An arginine at the end of a helix gave this site its character, a long, positively charged side chain beside a patch of small and hydrophobic residues. The target was the energy transducer TonB from an unclassified Roseateles, possibly just one domain of it, and the binder was a 77-residue minibinder. Everything said here about structures and binding was computed, not measured.

Target sequence: MSSRDLRPLGVLCLALLLPAAQAQEAAPQFSIKDSEARTGSKFRREIATSTRVPLNLRYEQMSPQQQADLKAPYEQMGPNDEPPFPAQGLKAVVSEMIEAQKILQVQGQLRLHAQISAQGRVTSVAIMESVDRQFDAYVAGILSRTRFKPALCAGQPCSQDYLFHWQLSLTPG

Starting binder sequence: MSRAERVRKRIERILEEPGEEDPEFIREAVRRVKESGKGLTSEEVDELKERLEEEFEDPEEVQMYFMLLDLLYIINQ

Here is the predicted structure of the unmutated complex.
Amino acid sequence: MSSRDLRPLGVLCLALLLPAAQAQEAAPQFSIKDSEARTGSKFRREIATSTRVPLNLRYEQMSPQQQADLKAPYEQMGPNDEPPFPAQGLKAVVSEMIEAQKILQVQGQLRLHAQISAQGRVTSVAIMESVDRQFDAYVAGILSRTRFKPALCAGQPCSQDYLFHWQLSLTPG
Amino acid sequence: MSRAERVRKRIERILEEPGEEDPEFIREAVRRVKESGKGLTSEEVDELKERLEEEFEDPEEVQMYFMLLDLLYIINQ
């Protein structure tokens, strides 16, 4: 009859869970160029160059140069990494945004970061540069309901931010 | 006051309290979101947008309610 055992109760299982969770979230992934907060001003110039991506193309239909332009705002991307992108391209998003722009008569640079899950769903949208509070929220709503191709990290779906940067201007007359 | 400013103010008013001129299904949607504190589902937004296109002829009014519905979607996101 061994009666000195009140301590040993199943602590082992708990220890095994911690390493897996940490490795999953801390490692590997490419990220937006954000060495602490530099993405804002640098993005403004780089995004303007890369926003020449055709509205009607899905990511897989883009040329290597077009895909490289979409990758430029990210760092540490390997050969099997892909950024997230609207599953059917940008046309529907941009068309709805432009209709709202015409009615609200907004101008300026809109910059949003949409967090995209590994399942291709938008889980949050951050407003990085605003043109109009009501308009910004509307575009965030459009993005939040948009289906995405998820990012790939080493060929596997992963969570990553999508950068939406749009220069809005009103053409006279 | 500009047309755009009138649209902005109308959206703000409807979000605070819809009027008799607003469709019953819009008033219901606003009430439910305010009482529950939960935004519309994506399916609800799609359904209500389709209904707006069927019942309204004025493109500006339809677009205004479209903007309202997406705002009601994101309100708790």

That arginine was the target's R145. In the starting model, binder helix 3 met it with S42, V45 and D46, while helix 4 lay along the target's surface from I103 across Y138 to G141. Binder helix 1 covered the target's L104 and Q134. Each mutant was built on the running best, at first the starting design, and compared with it.

For this binder, R8F/F66P was predicted to hinder binding severely. The binder's R8 had formed a salt bridge with the target's D132 and hydrogen bonds with L104 and Q134, whereas its F66 only grazed the target's Y138. The mutant could not be placed with confidence. Phenylalanine has no polar groups in its side chain, and proline tends to break a helix such as helix 4, so either could have been responsible.

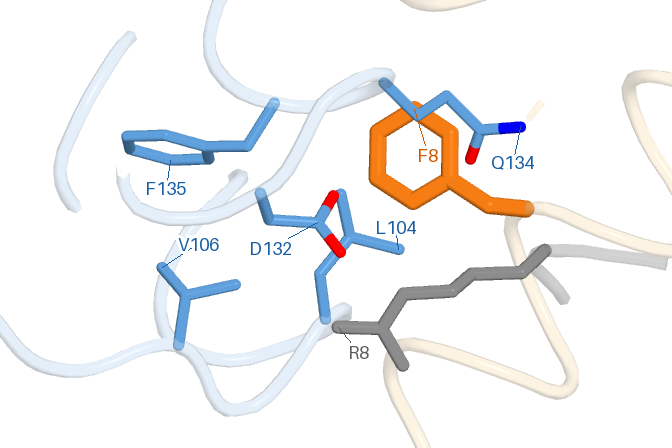
R8F near the target's L104, D132 and Q134, with the mutant laid onto the earlier pose, the old side chain gray, the new one orange and target residues blue. These views use one predicted model apiece and draw its polar contacts as dashes; the description keeps to bonds found in a majority of the models.

With P59K/I74L tried next, binding to the target rose, per the model, and this mutant became the running best. Binder position 59 made no lasting contact before or after, and L74 rested on the target's A140 and G141 just as I74 had. The contacts therefore did not explain the gain. Lysine and leucine both suit a helix better than the residues they replaced, which may have helped.

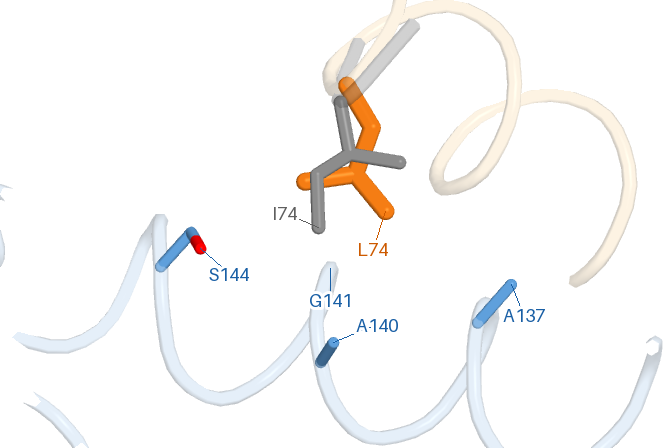
I74L beside the target's A137, A140, G141 and S144.

With E12D/D70Y, the binder was predicted to grip the target better, and both substitutions were carried forward. On binder helix 1, E12 had only brushed the target's Q134, but the shorter D12 hydrogen-bonded to it and formed a salt bridge with R133. On helix 4, D70 had paired with the target's R145 at the price of sitting near the like-charged E96. Y70 hydrogen-bonded to both and packed against the target's E96, Y138, G141, I142 and R145, although the binder's S42 stopped packing on R145. A neutral ring with a hydroxyl plausibly suited a spot flanked by opposite charges, but the credit could not be divided between the substitutions.

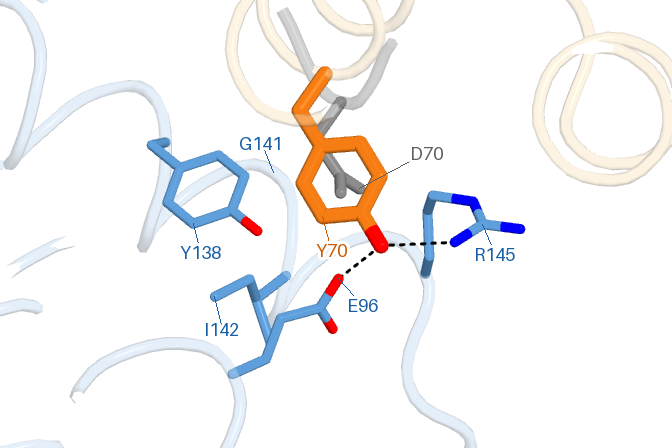
D70Y among the target's E96, Y138, G141, I142 and R145.

The complex with the binder bearing V45S/E60D was likely far looser than with the running best, going by the prediction. The binder's V45 had leaned on the target's R145, and its E60 on I103. No reliable pose emerged for the mutant. Charged side chains can pack through their carbon stems, and both substitutions removed some carbon surface, which is one possible reason for the loss.

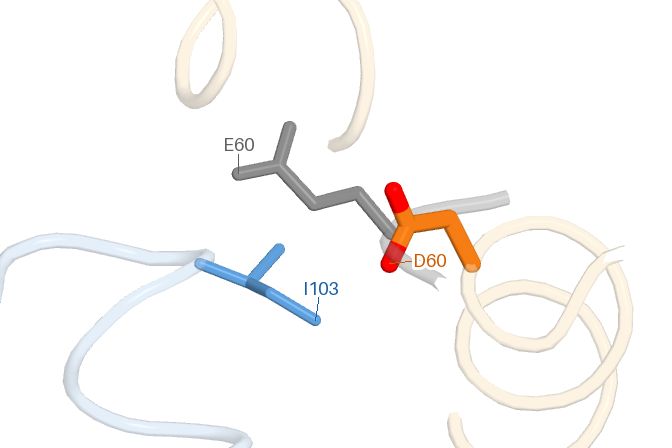
E60D next to the target's I103.

E60V/F66D was expected to hinder binding badly. The binder's V60 made no stable contact with the target, while D66 grazed the target's Y138 much as phenylalanine had. Nearby, the binder's Q63 lost the target's E99 and its hydrogen bond to Y138, and M67 came off A100. Valine may have been too short to reach the target's I103, or the new aspartate may have unsettled helix 4.

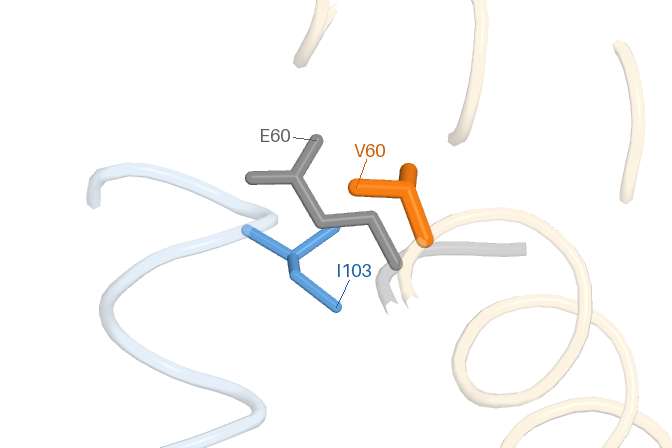
E60V with the target's I103.

Under V45L/L74I, modelled binding held steady, and the running best was kept. The binder's L45 packed on the target's R145 as valine had. In this comparison L74 touched the target's F30, A137, A140 and G141, whereas I74 kept F30 and A137, gained I32 and left the other two. Packing by the binder's V7, Y70 and Y73 also thinned. Restoring isoleucine at no clear cost cautioned against crediting the earlier gain to I74L alone.

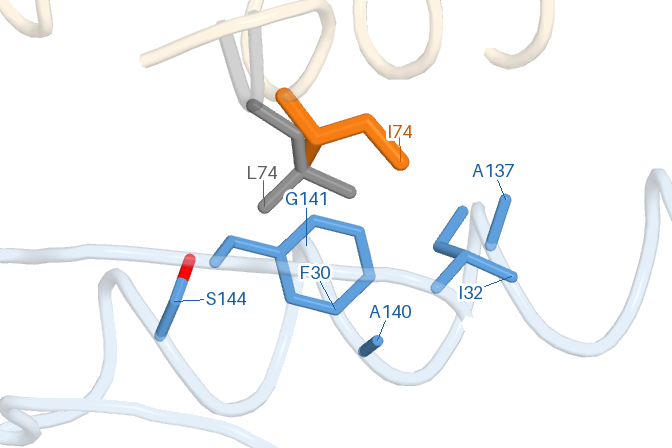
L74I with the target's F30, I32, A137, A140 and G141.

With A4Y/E60G, the binder gripped the target far worse in the prediction. Its small A4 had nestled against the target's L104 and Q105. Y4 kept L104 and hydrogen-bonded to D132, while G60 hardly reached the target's I103. The pose moved, costing the binder's R8 its hydrogen bond to the target's L104 backbone and L71 its contact with A137. The bulky ring may have displaced helix 1, and glycine may have weakened helix 4.

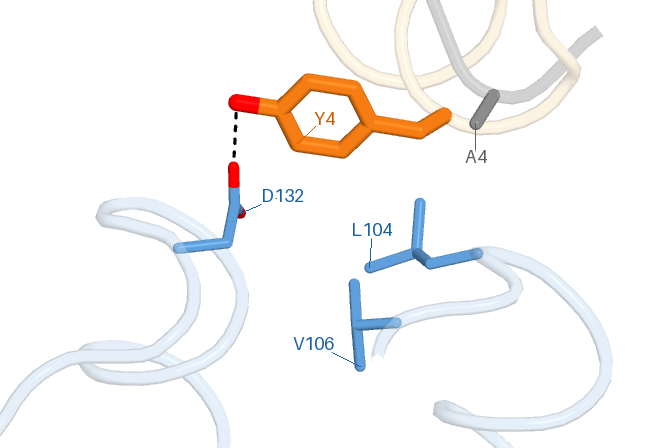
A4Y near the target's L104, V106 and D132, with the old binder laid onto the new pose.

The complex formed with A4K/D12E/M67R was predicted to be much looser than with the running best. The model found no convincing placement, so only the old contacts offered clues. The binder's M67 had lain on the target's A100, I103, L104 and Y138, a largely hydrophobic patch where burying a charge should be costly. However, the mutant also put a long lysine in place of the binder's A4 and changed the aspartate that paired with the target's R133.

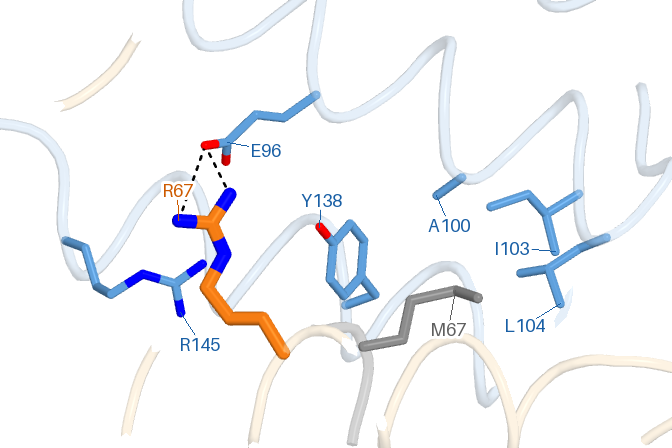
M67R amid the target's A100, I103, L104 and Y138.

For this binder, D22E/S42N/I75V helped predicted binding, and the mutant took over as the running best. Binder loop position 22 had no consistent target contact in either form. S42 hydrogen-bonded to the target's R145 in this comparison, and N42 did likewise. The visible novelty was the binder's V75, which packed on the target's L9 where I75 had found no regular partner. That hydrophobic contact may have contributed, though it was never tested alone.

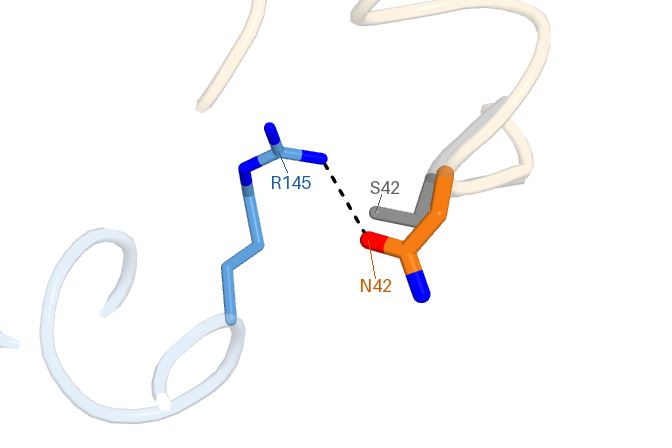
S42N beside the target's R145, with the old binder laid onto the new pose.

When A4N/Y73H was tried, computed binding dropped. The binder's N4 kept its packing on the target's L104 and Q105 and added a hydrogen bond to the L104 backbone. The binder's Y73 had spanned the target's S144 and R145, but the smaller H73 reached only R145. The pose shifted, and the binder's Q63 left the target's A100. Evidently an extra hydrogen bond was no guarantee of a better prediction.

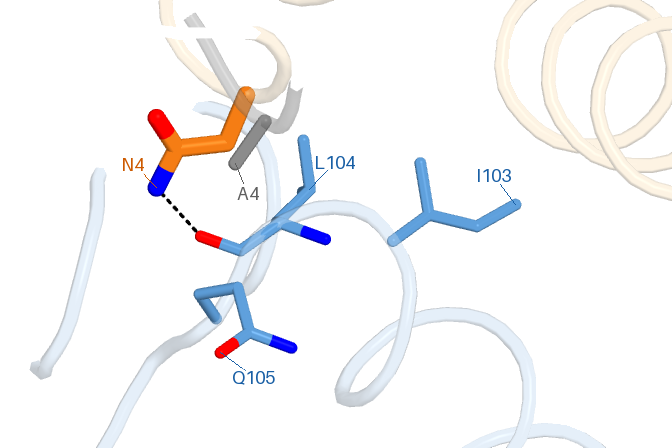
A4N against the target's I103, L104 and Q105.

With D12E/Y70E, the binder was expected to grip the target worse. Its E12 gave up the salt bridge to the target's R133 and once again just brushed Q134. E70 formed a salt bridge with the target's R145 and kept much of the tyrosine's packing, but traded a hydrogen bond to E96 for a close like charge. The pose moved, and the binder's Q63 lost the target's A100. This near reversal of E12D/D70Y supported the value of that pair without separating its members.

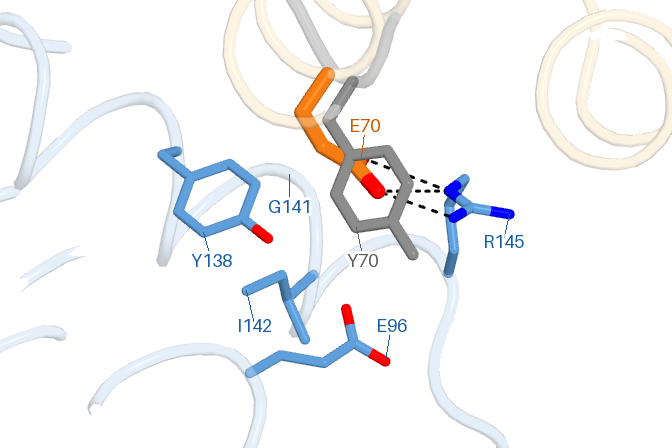
Y70E among the target's E96, Y138, G141, I142 and R145.

The modelled complex with R8Y/N76D was likely no different in strength from the running best, which stayed. The binder's Y8 replaced the salt bridge to the target's D132 with a hydrogen bond and still packed on Q134, while position 76 had no settled contact either way. In a shifted pose, the binder's A4 and I11 lost their packing, but its R3 engaged the target's I103 backbone and L104, and its Q63 packed on Y138. The hydroxyl, which phenylalanine lacks, may have let tyrosine stand in for arginine.

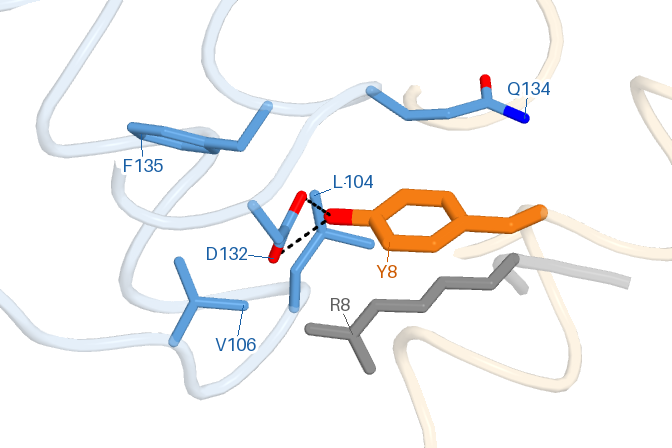
R8Y near the target's L104, D132 and Q134.

R8M/D46E hindered binding greatly, according to the model. No trustworthy pose was found. Methionine could not reproduce the salt bridge from the binder's R8 to the target's D132, which fitted a need for a polar tip there. Yet lengthening the binder's D46 may also have disturbed its salt bridge with the target's R145.

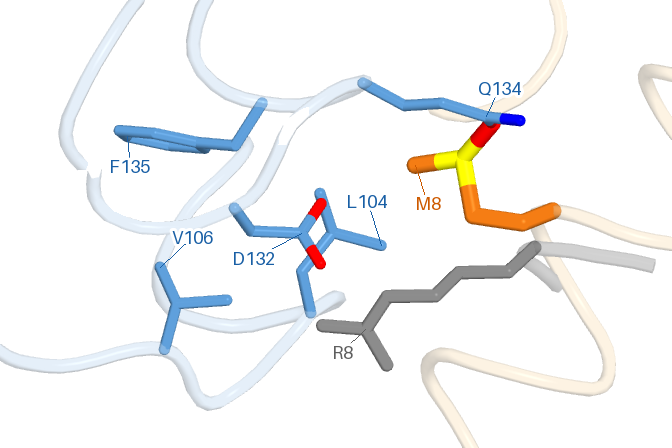
R8M near the target's L104, D132 and Q134.

With Q63V/L71A/Q77R, predicted binding held steady, and nothing was carried forward. The binder's V63 kept the packing on the target's E99, A100 and I103 without glutamine's hydrogen bond to Y138. A71 no longer reached the target's A137, and R77, at the formerly unengaged end of the binder, skimmed the target's Q29 and F30. As the pose adjusted, the binder's F66 settled on the target's Y138 and Y73 left S144. The lost contacts were apparently dispensable or compensated.

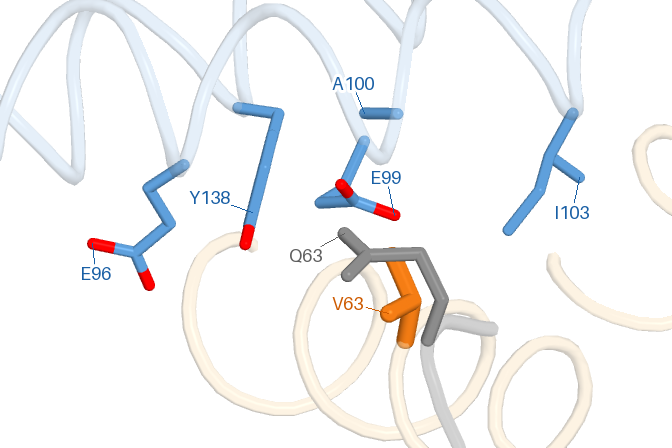
Q63V beside the target's E99, A100, I103 and Y138.

With L71D/Q77F, the binder gripped the target about the same in the model, so the running best stood. Its D71 exchanged packing on the target's A137 for a hydrogen bond to Q134, and F77 found the target's T123 and S144. The pose shifted, bringing the binder's F66 onto the target's Y138 while A4, V7 and R8 each gave up some contact. Having accepted both alanine and aspartate, binder position 71 looked permissive.

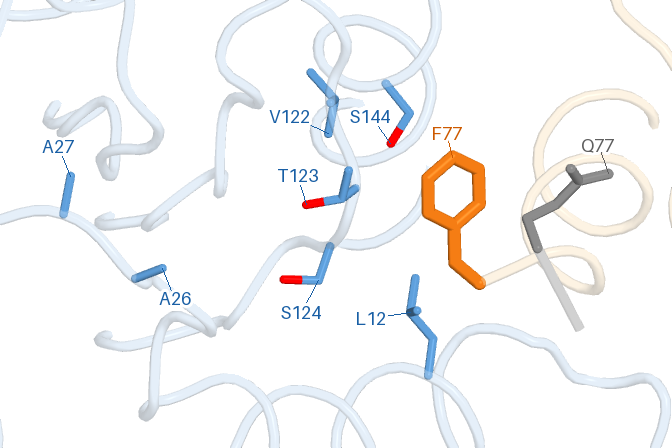
Q77F with the target's T123, S124 and S144.

The best design overall carried E12D/D22E/S42N/P59K/D70Y/I74L/I75V. It was predicted to bind far better than the start, with a confidently modelled interface.

Final binder sequence: MSRAERVRKRIDRILEEPGEEEPEFIREAVRRVKESGKGLTNEEVDELKERLEEEFEDKEEVQMYFMLLYLLYLVNQ

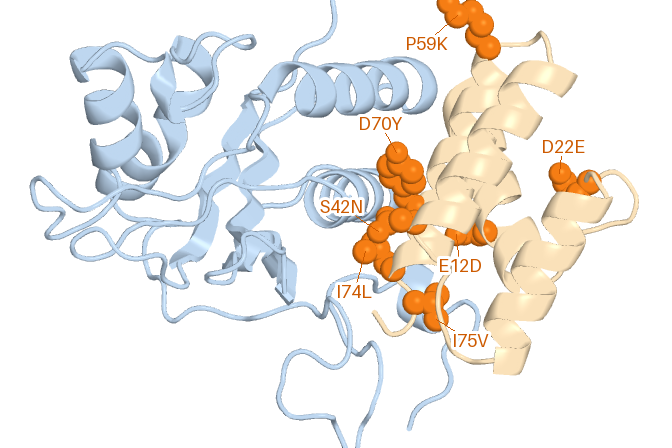
The whole final complex, with the target pale blue, the binder pale orange and the side chains that differ from the start as orange spheres.

What the predictions favored has to be read knowing that no substitution was tested alone. Around the target's R145 and E96, they favored a neutral, hydrogen-bonding tyrosine at binder position 70 over an acid. It was supported by the binder's polar N42, aliphatic V45, acidic D46 and aromatic Y73, with K49 pairing with the target's E96. At the target's D132, R133 and Q134, they favored a short aspartate at binder position 12 and a long, polar-tipped residue at 8, either arginine or tyrosine. On the target's hydrophobic surfaces, the best design kept a small alanine at binder position 4, the stem of E60, an uncharged methionine at 67 and aliphatic residues at 7, 74 and 75. Binder positions 63, 71, 76 and 77 appeared to have latitude. The predictions argued against mutants that enlarged position 4, made 8 purely hydrophobic, lengthened 12, shortened 60, put proline or aspartate at 66, or placed a charge at 67 or 70.